# Mutations in a minibinder against an AP2/ERF domain-containing protein

The target was an AP2/ERF domain-containing protein from Enterobacterales.

Target sequence: MTKDRSKRIPLPPQKLLLETFRYDADTGLVWWRQPKGSRKLDKSCGTVGGSGYLMVRVDGRLYTLHRIIWKMITGNEPMHLDHINGCRIDNRITNIREVTRSQNNQSIGLTRANKSGYVGVRYSTKDRSWTSYIKSGSKRIHIGNFKEKKLAVESYNKKAIELHGEFAMRKVQHNIFMLAKEFGSENDGN

Starting binder, the first baseline: DDESGYMKELKAMPPKEQKRVSQIAVRMQIKLLSDPLKVTTDPDKIRNDGIILRASKHFEEMLDAQ

Structure prediction before any mutation:
Amino acid sequence: MTKDRSKRIPLPPQKLLLETFRYDADTGLVWWRQPKGSRKLDKSCGTVGGSGYLMVRVDGRLYTLHRIIWKMITGNEPMHLDHINGCRIDNRITNIREVTRSQNNQSIGLTRANKSGYVGVRYSTKDRSWTSYIKSGSKRIHIGNFKEKKLAVESYNKKAIELHGEFAMRKVQHNIFMLAKEFGSENDGN
Amino acid sequence: DDESGYMKELKAMPPKEQKRVSQIAVRMQIKLLSDPLKVTTDPDKIRNDGIILRASKHFEEMLDAQ
Repeated sequence: MTKDRSKRIPLPPQKLLLETFRYDADTGLVWWRQPKGSRKLDKSCGTVGGSGYLMVRVDGRLYTLHRIIWKMITGNEPMHLDHINGCRIDNRITNIREVTRSQNNQSIGLTRANKSGYVGVRYSTKDRSWTSYIKSGSKRIHIGNFKEKKLAVESYNKKAIELHGEFAMRKVQHNIFMLAKEFGSENDGN
Repeated sequence: DDESGYMKELKAMPPKEQKRVSQIAVRMQIKLLSDPLKVTTDPDKIRNDGIILRASKHFEEMLDAQ
């Protein structure tokens, strides 16, 4: 049984949420409706938690903002919520879906990134270089060959966004976080 | 629930390192989105990628304020 400590606390009642917050579906941003304590009505709600989600405190308890939004819109306590494009701060309701644990696991395991650690990038022993490519079904679109792994990853990310826009964001964000982990201590001298 | 492979690894880091990695990542994302948006005429990209760019800038601002 997988423990989900951040989701064991019931969300506030929908009525309270609708009285407390204003939600803009086009931007995904949430605003306080009324002054109370240190609330700032002219700034959108949320601070980034350690998990990368926007968080908000309501009556002394800390909640993820996308779960607040889900209950505001649907009235229901959410199960697992997924950000369709992989961008955890993009809280437009059209970017939030309810998934089972199995669907969530399948979404994160869809790529051949395992050997290099990066989606769409592999080392070519024939060419002695890093190859970047985009897989589309059974087809593979070649992007380029690069002496440096970082450049191959950056080229994939640029091409993926060019071709697929927001629908590339899950794979692009994976690569961005892996780049930040692997190369982040070097401070970008590019 | 949104615990992809990289997010599981990020959650395992100390909080200071989580913030640092997230700041670097969001700045890369902002650059990736903003350069094409400056030249595109595709209305779907302007709307959809533009929304992600605005959210990314908001996220960066919130991270930097911590």

Every structure and binding outcome described here came from computation rather than experiment.

## 1. Positions 1, 9 and 59

With leucine in place of Asp1, glutamine in place of Glu9 and isoleucine in place of Phe59, computed binding fell sharply. The binder's Glu9 had formed a salt bridge with target Lys181, and its Phe59 had rested on target Ile89. Losing that charge or ring may have mattered, but the variant could not be placed reliably.

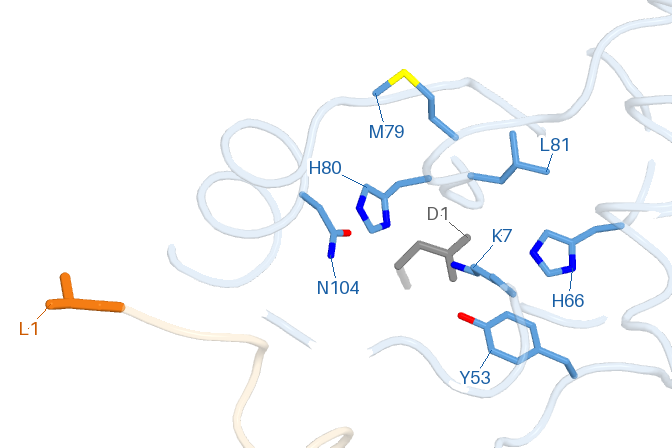
Leucine in place of Asp1, overlaid on the earlier pose near target His80 and Asn104 (old side chain gray, new orange, target residues blue). In every panel, a dashed line is a polar contact in that particular model; the description keeps to bonds found in a majority of the models.

## 2. Positions 2 and 22

Lysine in place of Asp2 and isoleucine in place of Ser22 had a negative predicted effect. Binder Asp2 had hydrogen-bonded to target Tyr53 and Arg88, whereas Ser22 had no stable partner. The new pose was too uncertain to show whether those bonds survived.

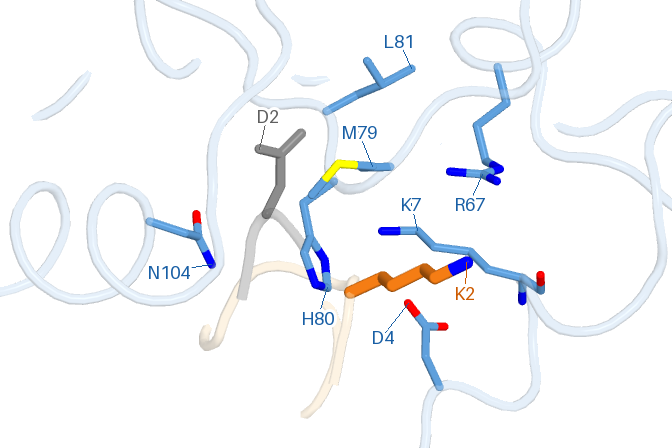
Lysine in place of Asp2, overlaid on the earlier pose near target Arg67 and His80.

## 3. Positions 3, 10 and 62

Valine in place of Glu3, phenylalanine in place of Leu10 and aspartate in place of Met62 sent computed binding far down. Of these, only Leu10 had made substantial contact, with target Phe177. A bulkier ring may have fitted poorly there, although no dependable pose emerged.

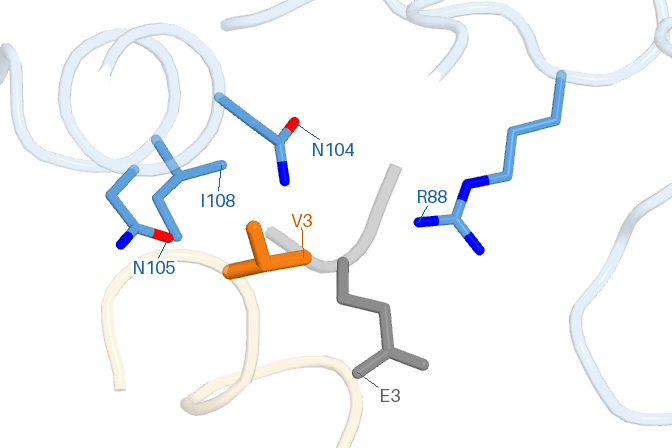
Valine in place of Glu3, overlaid on the earlier pose near target Arg88 and Ile108.

## 4. Positions 1, 59 and 63

For threonine in place of Asp1, tyrosine in place of Phe59 and phenylalanine in place of Leu63, the predicted effect was negative. Tyrosine added a hydroxyl to the ring that had met target Ile89, but without a trustworthy pose the cause remained open.

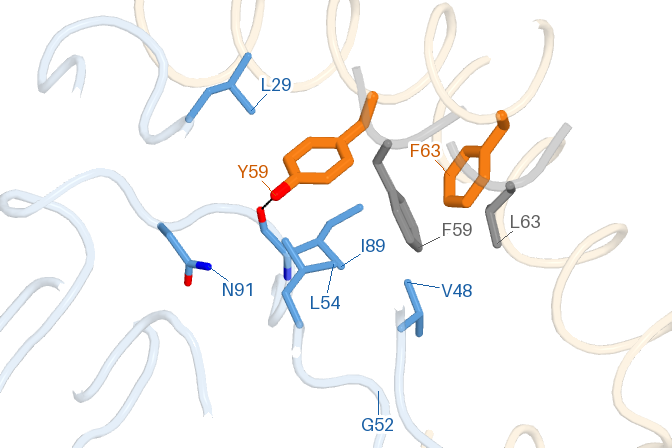
Tyrosine in place of Phe59 and phenylalanine in place of Leu63, with target Val48 and Ile89.

## 5. Position 48

Arginine in place of Asn48 raised computed binding, and this variant became the baseline. Asparagine had lain against target Glu166, which arginine only grazed, and binder Lys45 lost its hydrogen bond to the backbone of target Glu162. These contacts did not explain the gain, though longer-range attraction between arginine and glutamate was plausible.

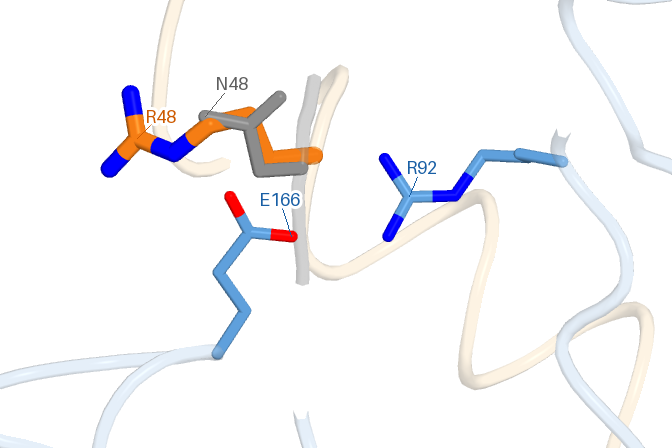
Arginine in place of Asn48, with target Arg92 and Glu166.

## 6. Positions 36 and 59

Phenylalanine in place of Pro36 and tryptophan in place of Phe59 had a positive predicted effect, and both were carried forward. Proline had made no steady contact, whereas phenylalanine lay against target Ile161 and Glu162. Tryptophan gave up its predecessor's contacts with target Val48 and Ile89.

Elsewhere on the binder, Lys45 regained its hydrogen bond and Arg48 settled against target Glu166, while Glu9 and Leu33 lost packing. The new aromatic contact, perhaps aided by removing a helical proline, was a likely contributor, but neither mutation was tested alone.

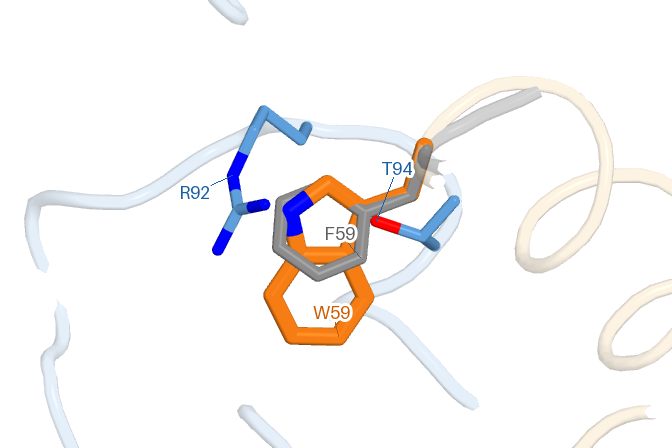
Tryptophan in place of Phe59 near target Arg92 and Thr94, with the old binder overlaid on the new pose.

## 7. Positions 2 and 10

With threonine in place of Asp2 and phenylalanine in place of Leu10, computed binding went down. Binder position 2 had no stable partner before or after. Phenylalanine lost leucine's contact with target Phe177, suggesting that the larger ring did not suit this site.

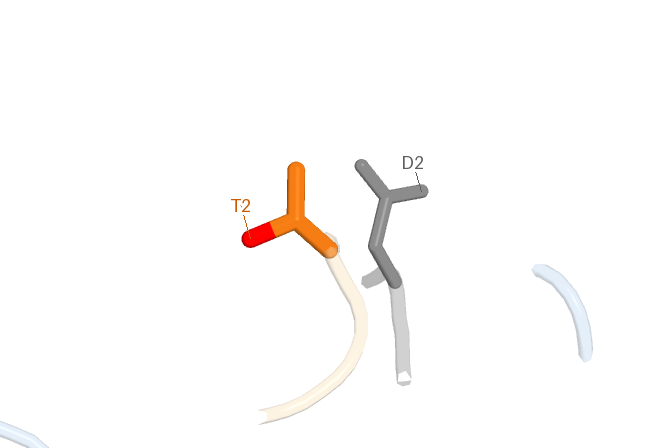
Threonine in place of Asp2, with no target residue close enough to draw.

## 8. Positions 10 and 48

Lysine in place of Leu10 and asparagine in place of Arg48 left computed binding about level, and the baseline stood. In a shifted pose, lysine still met target Phe177, presumably through its flexible hydrocarbon stem. Asparagine traded the baseline's salt bridge with target Glu166 for hydrogen bonds to that residue and target Arg92, possibly an even exchange.

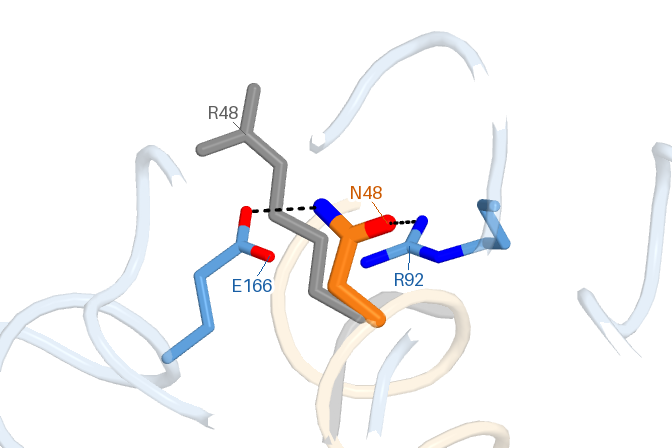
Asparagine in place of Arg48 near target Arg92 and Glu166, with the old binder overlaid on the new pose.

## 9. Positions 6 and 28

Leucine in place of both Tyr6 and Met28 lowered computed binding. Binder Leu6 still reached target His174 and Phe177 but lost tyrosine's packing and hydrogen bond with target Gln173. Binder Leu28 kept target Ile176 but no longer met Leu179 or Ala180. Both replacements seemed too short to span their patches, and a new contact between binder His58 and target Ser44 evidently did not compensate.

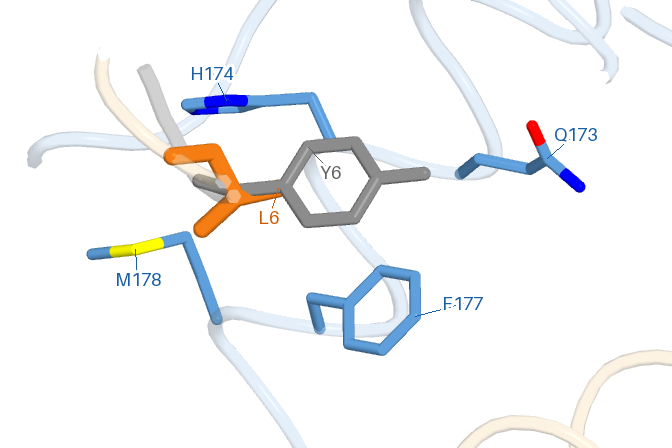
Leucine in place of Tyr6 near target Gln173, His174 and Phe177, with the old binder overlaid on the new pose.

## 10. Position 47

Lysine in place of Arg47 was predicted to be roughly neutral and was not retained. Neither side chain engaged the target steadily, although the pose shifted and binder Gln29 reached target Ile176.

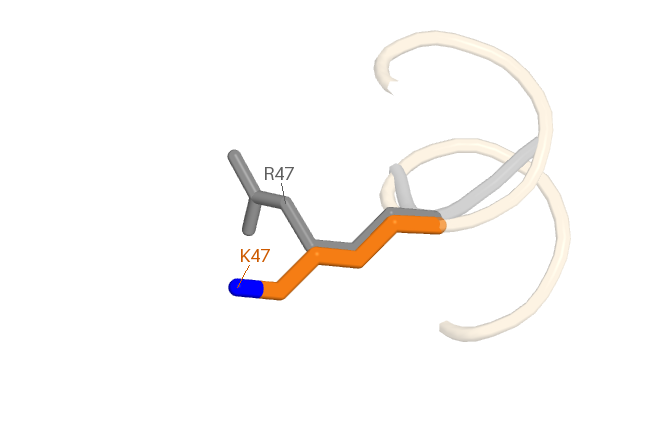
Lysine in place of Arg47, with the old binder overlaid on the new pose and no target residue near enough to draw.

## 11. Positions 24 and 49

The predicted effect of lysine in place of Ile24 and asparagine in place of Asp49 was negative. As the pose shifted, lysine hydrogen-bonded to the backbone of target Gly184 but lost isoleucine's contact with target Ala180. Asparagine relinquished aspartate's packing against target Gly165 and its hydrogen bond to the backbone of target Glu166. These losses may have outweighed any relief of charge repulsion with that glutamate.

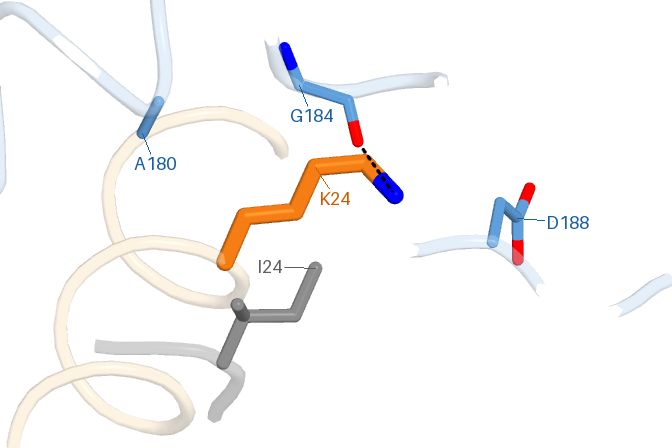
Lysine in place of Ile24, with target Ala180, Gly184 and Asp188.

## 12. Positions 2, 9 and 25

With asparagine in place of Asp2, arginine in place of Glu9 and proline in place of Ala25, computed binding dropped steeply. Arginine reversed the charge that had paired with target Lys181, and proline probably disturbed the binder's second helix. No reliable pose was available to check either explanation.

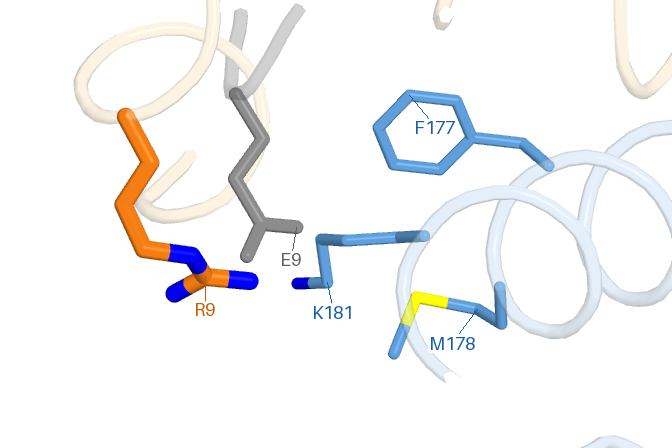
Arginine in place of Glu9, overlaid on the earlier pose near target Phe177 and Lys181.

## 13. Positions 6, 20 and 48

Asparagine in place of Tyr6, tyrosine in place of Arg20 and histidine in place of Arg48 had a strongly negative predicted effect. The mutations removed both the ring covering target Gln173, His174 and Phe177 and the arginine paired with target Glu166. Either loss could have contributed, but the variant's placement was uncertain.

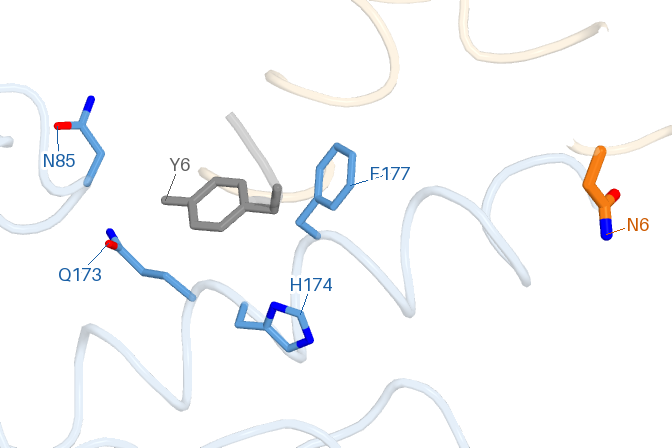
Asparagine in place of Tyr6, overlaid on the earlier pose near target Gln173, His174 and Phe177.

## 14. Positions 45 and 58

Histidine in place of Lys45 and lysine in place of His58 brought computed binding down. In a shifted pose, the new histidine lacked the hydrogen bond to the backbone of target Glu162, perhaps for want of reach. Binder position 58 also lost its contact with target Asp26.

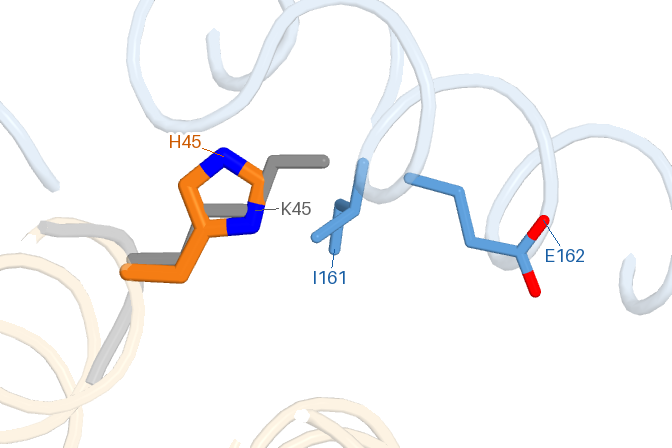
Histidine in place of Lys45 near target Ile161 and Glu162, with the old binder overlaid on the new pose.

## 15. Positions 3, 6 and 49

With aspartate in place of Glu3, tryptophan in place of Tyr6 and leucine in place of Asp49, computed binding went up, and all three were kept. The new aspartate only brushed target Arg88 and Ile108. Tryptophan covered target Gln173, His174 and Phe177 without tyrosine's hydrogen bond, suggesting that ring surface mattered more than the hydroxyl.

Leucine lost the backbone hydrogen bond but lay against target Gly165 and Glu166. Unlike asparagine earlier, it removed the like charge while preserving packing. Binder Glu9, Gln29 and Ile52 also gained packing against target Lys181, Ile176 and Met169, respectively. No single mutation could be credited.

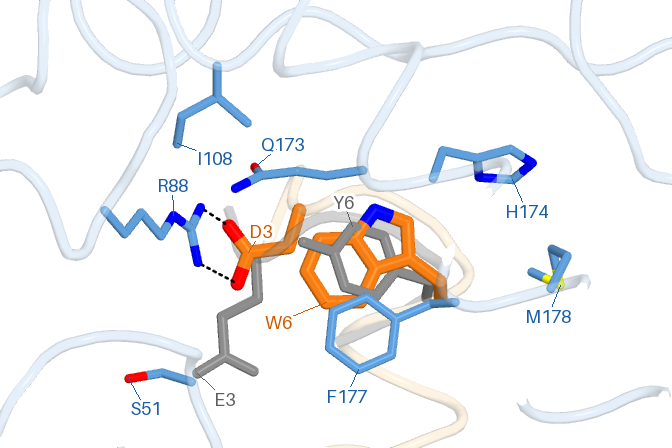
Tryptophan in place of Tyr6 and aspartate in place of Glu3 near target Arg88, His174 and Phe177, with the old binder overlaid on the new pose.

## What the predictions favored

Variant 15 was the best design overall, with computed binding far above the start and a confidently modelled interface.

Final sequence: DDDSGWMKELKAMPPKEQKRVSQIAVRMQIKLLSDFLKVTTDPDKIRRLGIILRASKHWEEMLDAQ

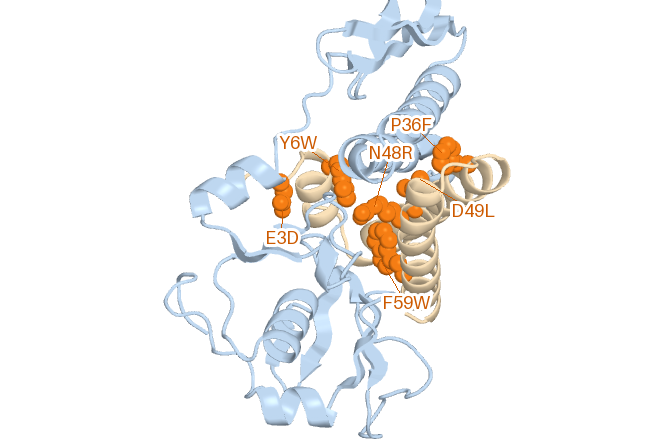
The final complex, with the target pale blue, the binder pale orange and side chains that differ from the start as orange spheres.

The predictions favored largely nonpolar coverage of the target's helical surface from Asn157 to Lys181. Around target Phe177, this meant a large aromatic at binder position 6 and aliphatic chains at 10 and 21, with Glu9 nearby to pair with target Lys181. The binder's second helix supplied hydrophobic Ile24, Met28, Leu32 and Phe36, along with Gln29 to hydrogen-bond to target Gln173. Near target Gly165 and Glu166, the preferred binder combined a long Lys45 and a salt-bridging Arg48 with nonpolar Leu49 and Ile52.

The predictions disfavored variants with shorter side chains at binder positions 6, 28 or 45, phenylalanine at 10, loss of the acid at 9, lysine at 24, proline at 25 or asparagine at 49. Each of these came with other mutations, so the individual cautions remained inferences.